User: The target is an AbfB domain-containing protein from Streptomyces sp. NRRL S-350, possibly just one domain of it, and the binder is a nanobody.

Target sequence: SPAGDKADATWIVRTGLADSSCLSFESANKPGQFLHHSAFELYLNADNGGGTFAQDATFCPTPGNSGQGSSFRSANYPTKYLRHYAYTAYIASNGGSNSWDSATSWAADTSWLVAQPWS

Starting nanobody: QVQLQESGGGLVQAGGSLRLSCAASERLSRDNITGWFRQGPGKEREFAAAIALLLRETYYADSVKGRFTISRDNDKNTVYLQMNSLKPDDTAVYYCAASDEYVFGRYSEESEYDYWGQGTQVTVSS

In silico complex, binder last:
């Protein structure tokens, strides 16, 4: 789980809004609000019913990139994974052009241990 | 209301194996979590294993890791607990439990689970 995640979020695992084989994460603290990316940063907002929001809020589980836990690949940016980096969550490529795409510790930062709370 | 029915309990010698089944009366939500809890003589009920369908994840109490395997047959609305290398300490009533939704990380909390079976007795003789 991300260390220092300031959103005291407890996440309900939902069927993916854009792809029923994937997941979306609803905030238990703010029902109806889903984790989604915008400009590769993560936000919590209400489902507006639009296709773009649905795709931005859909993450496909894969074996953890570190070999432990799970990684969550963005449905609409399939080279980018949910990553905790510098106190904030992103979708990040391994070695892309953004600062949060840093290859340093990328595999570990994208591997989420299911037994730990995210808040 | 979903009803859960356990089966497969019984008497077995230490080192033996049993397979428990938990049949749901109707198809559960894809968002659900299903698990097994157990209550030994004079002990509080404790978590044993759970499976979360969407994540394709299985979870185990430390005391059963490597010996117990939870699995699911969606066609039959059934969850199984394969118990190998049984020990006398595994003697307990085993309860199947399920919830309409899975709150990430809370697989071992009894309060997470809305539906409970009546339990099946497993007795492991030394």
């Amino acid at each position: 789980s991300p260390a220092g995640d300031k959103a005291d979020a407890t996440w309900i695992v939902r069927t993916g809004l854009a792809d029923s084989s994937c997941l979306s994460f609803e905030s238990a603290n703010k029902p109806g609000q889903f984790l989604h990316h915008s400009a590769f940063e993560l936000y919590l907002n209400a489902d507006n019913g639009g296709g773009t929001f649905a795709q931005d809020a859909t993450f496909c589980p894969t074996p953890g990139n570190s070999g432990q836990g799970s990684s969550f690949r963005s449905a609409n940016y399939p080279t980018k994974y949910l990553r905790h980096y510098a106190y904030t969550a992103y979708i990040a490529s391994n070695g892309g052009s953004n600062s949060w795409d840093s290859a340093t510790s990328w595999a570990a930062d994208t591997s989420w241990l299911v037994a730990q709370p995210w808040s | 209301q979903v009803q859960l029915q356990e089966s497969g309990g019984g008497l077995v010698q230490a080192g033996g194996s049993l397979r428990l089944s938990c049949a749901a009366s109707e198809r559960l939500s894809r968002d659900n979590i299903t698990g097994w809890f157990r209550q030994g003589p004079g002990k509080e009920r404790e978590f044993a294993a759970a499976i979360a369908l969407l994540l394709r994840e299985t979870y185990y109490a430390d005391s059963v890791k490597g010996r117990f395997t939870i699995s699911r047959d969606n066609d039959k609305n059934t969850v199984y607990l394969q118990m190998n290398s049984l020990k006398p300490d595994d003697t307990a009533v085993y309860y199947c439990a399920a919830s309409d939704e899975y709150v990430f990380g809370r697989y071992s909390e009894e309060s997470e689970y809305d539906y409970w079976g009546q339990g099946t007795q497993v007795t492991v003789s030394s």

Where do they meet?

Reply: Along the target's strand from W11 to T15 and the neighbouring loop at V114 and A115. The nanobody's CDR3 pairs with that strand, backbone to backbone, while CDR2 supplies hydrophobic packing and CDR1 polar contacts. Numbering is sequential along each chain, not an antibody scheme. All structures and changes in binding here are computed, not measured.

User: After the nanobody mutation V103T, does binding go down?

Reply: No, it is predicted to stay level. Valine and the similarly shaped threonine both only graze target T10, W11 and I12 from CDR3, so the added hydroxyl seems to matter little. The starting design remains the current lead.

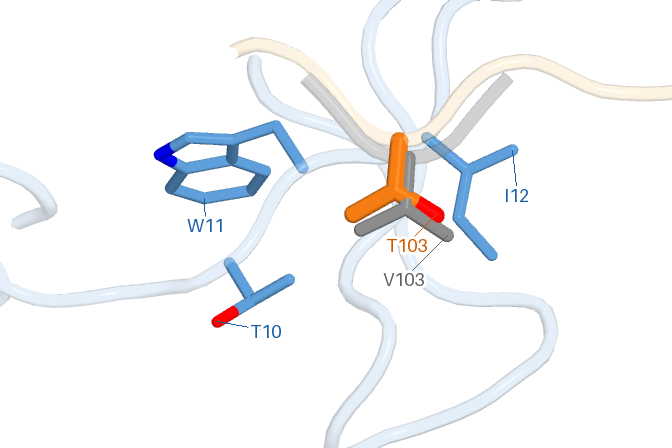
V103T beside target T10, W11 and I12, with the old side chain gray, the new one orange and target residues blue. Here and below, any dashes link polar atoms that lie close in one sampled model; the text follows the consensus of the predictions, so the two can differ.

User: Should Y59V be considered a downgrade?

Reply: No, a predicted lateral move, so it is not kept. In CDR2, tyrosine rests on target V114, whereas valine rests on A115, and binder L55 loses touch with target V13. A smaller nonpolar group apparently serves about as well.

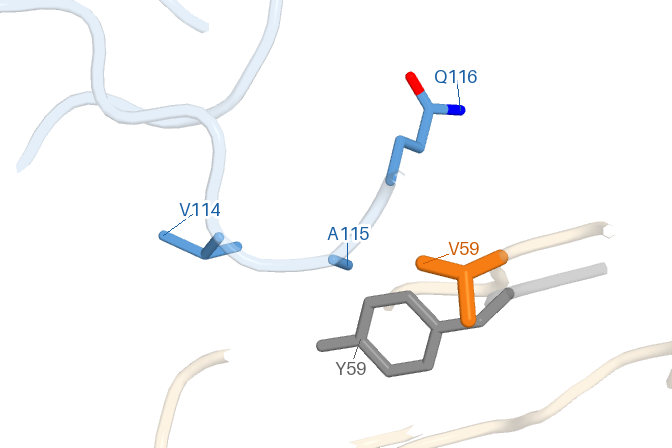
Y59V with target V114, A115 and Q116.

User: Tell me if V103P compromises binding.

Reply: Yes, severely, in the prediction, and no reliable pose emerges. Valine's own contacts are slight, but binder Y102 and F104 on either side hydrogen-bond to the target's backbone. Proline probably distorts that pairing.

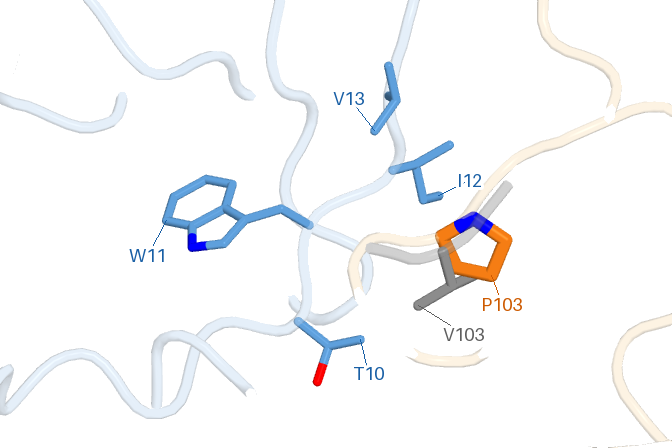
V103P overlaid on the lead's pose, with target T10 to V13.

User: Would D31Q/E101M tighten or loosen the grip?

Reply: Loosen it, by prediction, leaving the placement uncertain. D31 in CDR1 and E101 in CDR3 each form a salt bridge with target R14, and D31 also hydrogen-bonds to target T15. Losing both charges may be the cost, though their shares cannot be separated.

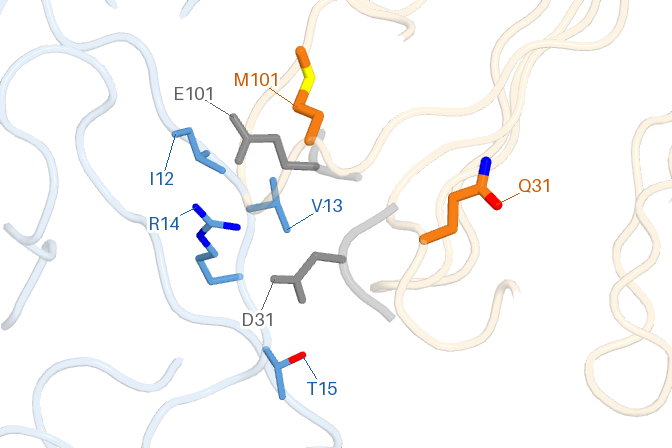
D31Q/E101M overlaid on the lead's pose, with target I12 to T15.

User: Does Y59D push affinity up or down?

Reply: Predicted affinity goes down, with no dependable pose. Tyrosine covers target V114, and a carboxylate is probably a poor partner for that nonpolar patch, which tolerates valine.

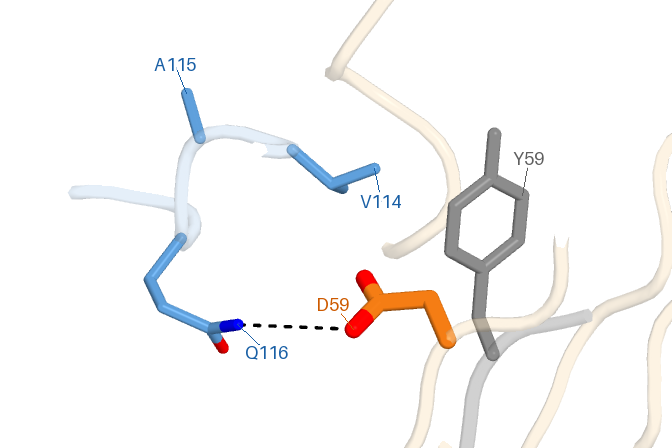
Y59D with target V114, A115 and Q116.

User: R30L/Y102A would impair recognition of the target. True?

Reply: True, recognition is expected to suffer, and the binding mode is unresolved. Leucine cannot make the hydrogen bond from R30 in CDR1 to the backbone of target S20, and alanine lacks the ring Y102 lays on target V13. Either loss could be responsible.

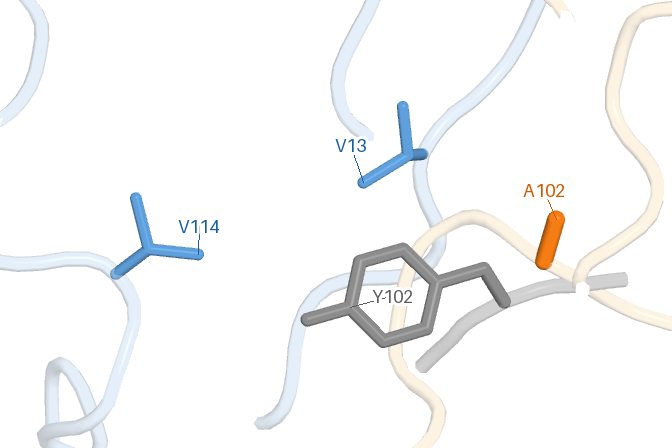
Y102A overlaid on the lead's pose, with target V13 and V114.

User: Does binding drop with Y102Q/G105S?

Reply: Yes, it is predicted to drop sharply, with no trustworthy pose. The ring at 102 goes again, and G105, which just brushes target V114 and A115, gains a side chain. That might crowd or reshape CDR3, but neither mutation is isolated.

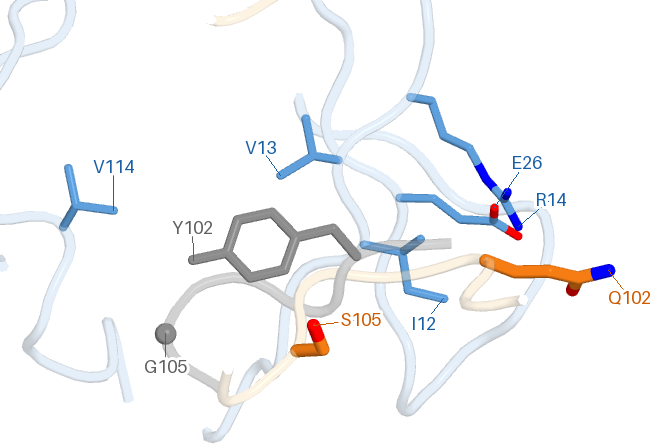
Y102Q/G105S overlaid on the lead's pose, with target residues including V13, R14 and V114.

User: Is E101R/F104I a downgrade from the current lead?

Reply: No, a predicted upgrade, and it becomes the current lead. Arginine still touches target I12 but gives up the salt bridge to R14. Isoleucine keeps phenylalanine's backbone bond to target W11 and its contacts with V13 and V114, and also reaches F25 and W118. Elsewhere, binder Y59 shifts to target A115, L55 leaves target L23, and Y102 stops packing against target V13. A better hydrophobic fit at 104 is plausible, though this pair alone cannot assign credit.

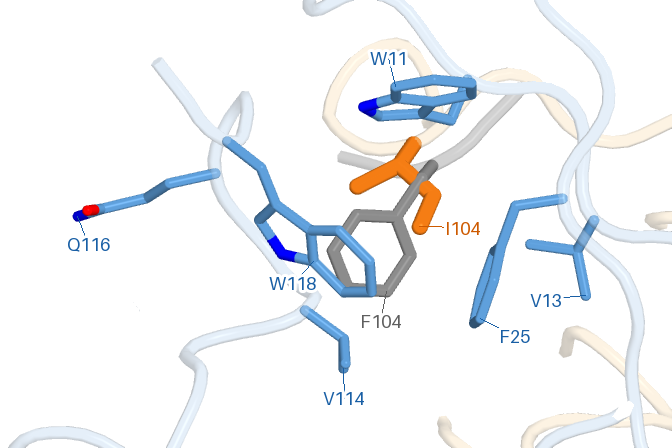
F104I among target W11, V13, F25, V114 and W118.

User: Tell me whether R30S/L55W compromises binding.

Reply: Yes, predicted binding is badly compromised, and the nanobody has no clear placement. Serine may be too short to reach target S20, and tryptophan too bulky where L55 in CDR2 meets target V13.

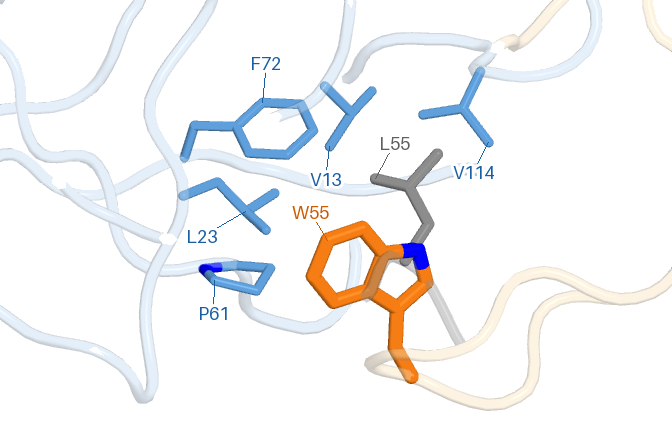
L55W overlaid on the lead's pose, with target V13, L23, F72 and V114.

User: Would D31E tighten or loosen the hold?

Reply: Tighten it, as modelled, so D31E joins the current lead. Both acids lie against target R14, form a salt bridge with it and hydrogen-bond to T15. The unchanged contacts don't explain the gain, although glutamate's extra length may ease their geometry.

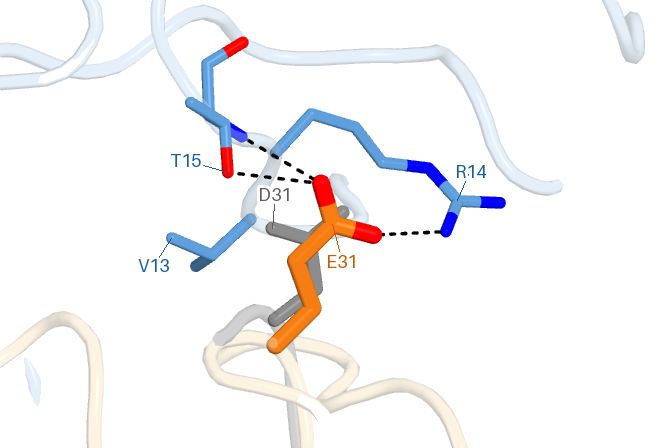
D31E with target V13, R14 and T15.

User: Which way does L54V/G105L move affinity?

Reply: Far down, in the prediction, with no settled pose. L54 in CDR2 nestles against target V13, R14 and L23, which valine may reach less well. Leucine at 105 could also crowd the target's V114 to P117 stretch, which glycine only skims.

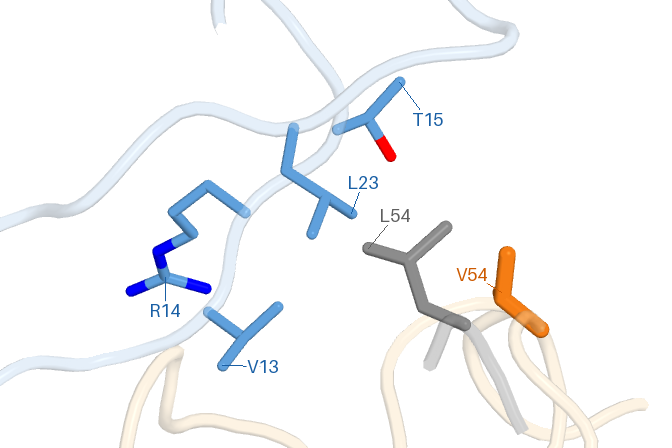
L54V overlaid on the lead's pose, with target V13, R14, T15 and L23.

User: Y102R would impair recognition. True?

Reply: True, the predicted impairment is large, and the pose is in doubt. Tyrosine's contact in the current lead is a backbone pairing with target V13, which arginine could in principle keep, so contacts alone don't explain this. The ring may support the loop, or a positive charge may sit badly near target R14.

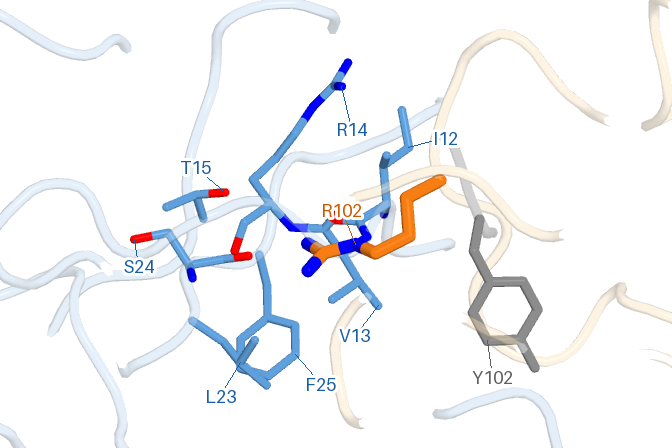
Y102R overlaid on the lead's pose, with target residues including V13, R14 and L23.

User: After A52V/Y59F, does binding go down?

Reply: No, it is predicted to go up, and both mutations enter the current lead. Phenylalanine covers target V114 as well as A115, where tyrosine touches only A115, and binder L54 gains contact with target T15. Dropping the hydroxyl may suit this nonpolar patch. Neither residue at 52 touches the target steadily, but valine could help indirectly by shaping CDR2.

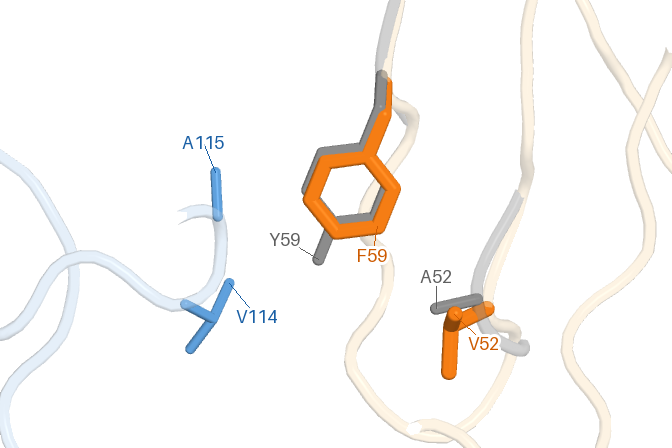
A52V/Y59F with target V114 and A115.

User: Does L54F/L55K count as a downgrade?

Reply: Yes, a steep predicted downgrade, without a convincing pose. Both leucines touch target V13, with L54 also against R14, T15 and L23, and L55 against V114. A larger ring, a charge or both probably upset this hydrophobic cluster.

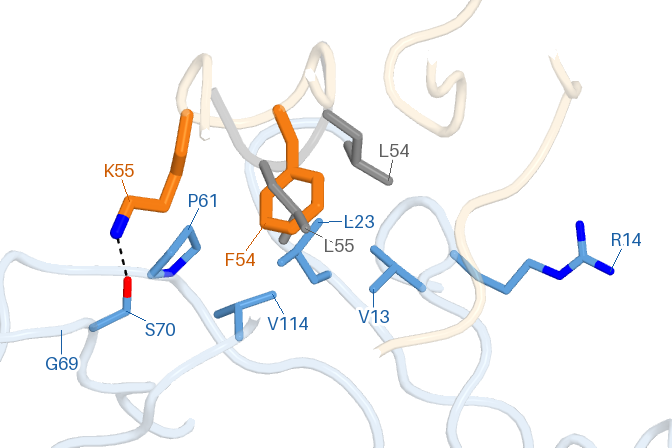
L54F/L55K with target residues including V13, R14, L23 and V114.

User: Tell me if R30K/L53P compromises binding.

Reply: No, predicted binding is intact but no better, so the current lead stands. Lysine preserves the hydrogen bond to the backbone of target S20 and adds contact with T15. Position 53 has no lasting target contact before or after, and CDR2 seems to accept proline there.

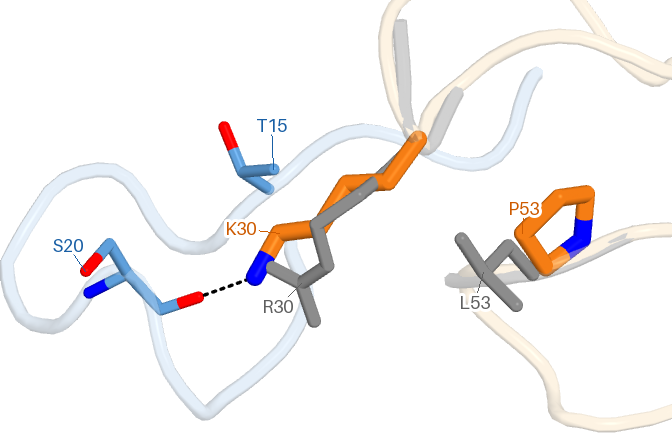
R30K/L53P with target T15 and S20.

User: Would R101F/I104V tighten or loosen the grip?

Reply: Likely neither, by prediction, and it is not kept. Phenylalanine adds target R14 to the contact with I12. Valine retains the backbone bond and the packing with target W11, V114 and W118, but loses V13 and F25. A gain and a loss may cancel.

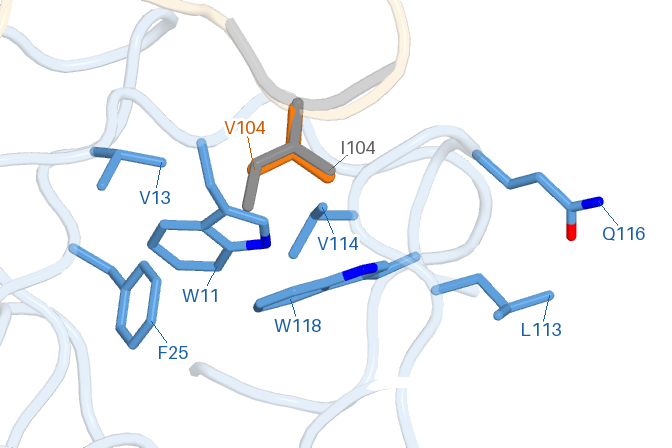
I104V among target W11, V13, F25, V114 and W118.

User: Does I104F push affinity up or down?

Reply: Down, as computed. The backbone bond to target W11 survives, but the ring lies against V13, F72 and W112, giving up isoleucine's packing with W11, F25, V114 and W118. Binder Y102 and Y107 gain contacts, while L55, E57 and F59 lose some on the target's V114 and A115. This isolates position 104 and suggests that isoleucine contributes to the gain from E101R/F104I.

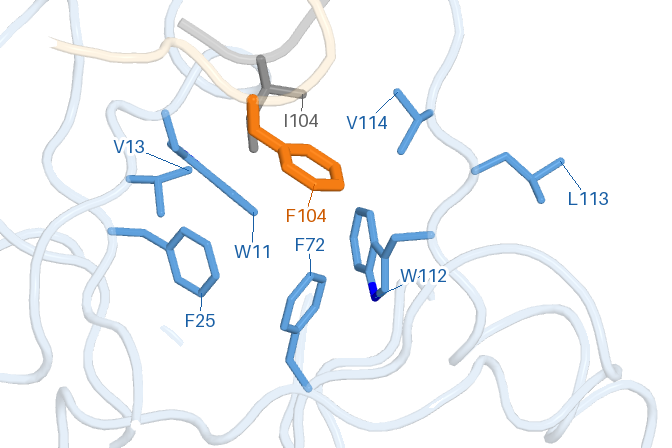
I104F among target residues including V13, F25, F72 and W112.

User: F59Y/Y102R would impair recognition. True?

Reply: True, it is predicted to be much worse, with no firm pose. F59 covers target V114 and A115, while Y102 pairs with target V13 and now also hydrogen-bonds to the backbone of V114. Y102R is very damaging alone, so F59Y need not be to blame.

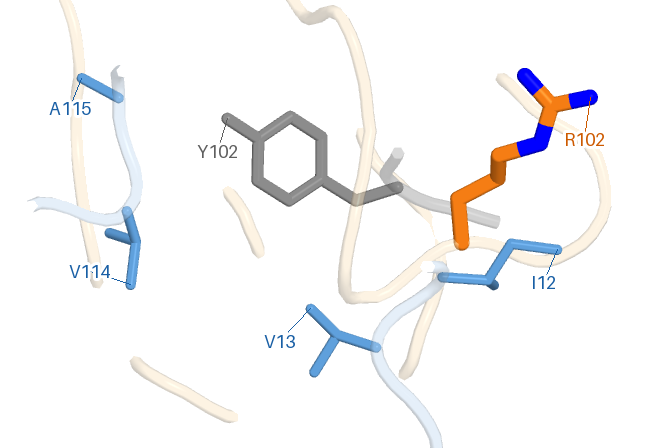
Y102R overlaid on the lead's pose, with target I12, V13, V114 and A115.

User: Which design is best overall?

Reply: The one carrying D31E/A52V/Y59F/E101R/F104I. It is predicted to bind far better than the start, with a confidently modelled interface.

Final nanobody: QVQLQESGGGLVQAGGSLRLSCAASERLSRENITGWFRQGPGKEREFAAAIVLLLRETFYADSVKGRFTISRDNDKNTVYLQMNSLKPDDTAVYYCAASDRYVIGRYSEESEYDYWGQGTQVTVSS

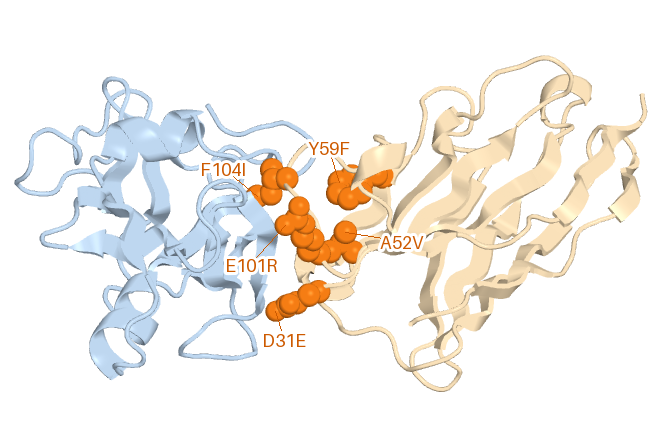
The final complex, with the target pale blue, the nanobody pale orange and side chains that differ from the start as orange spheres.

User: What does this target want from a binder?

Reply: The predictions favor a CDR3 that pairs with the backbone of target W11 and V13, with tyrosine at binder position 102 and a branched aliphatic residue at 104, preferably isoleucine, reaching target F25 and W118. In CDR2 they favor leucines at 54 and 55 around target V13, and a nonpolar residue at 59 over target V114 and A115; the best design has phenylalanine there, alongside V52. In CDR1 they favor glutamate at 31 for target R14 and T15, and arginine or lysine at 30 for target S20. Position 101 appears not to need its salt bridge.

They disfavor proline at 103, aspartate at 59, arginine at 102 and phenylalanine at 104. Replacing G105 or either CDR2 leucine also looks risky, though that evidence comes only from paired mutations.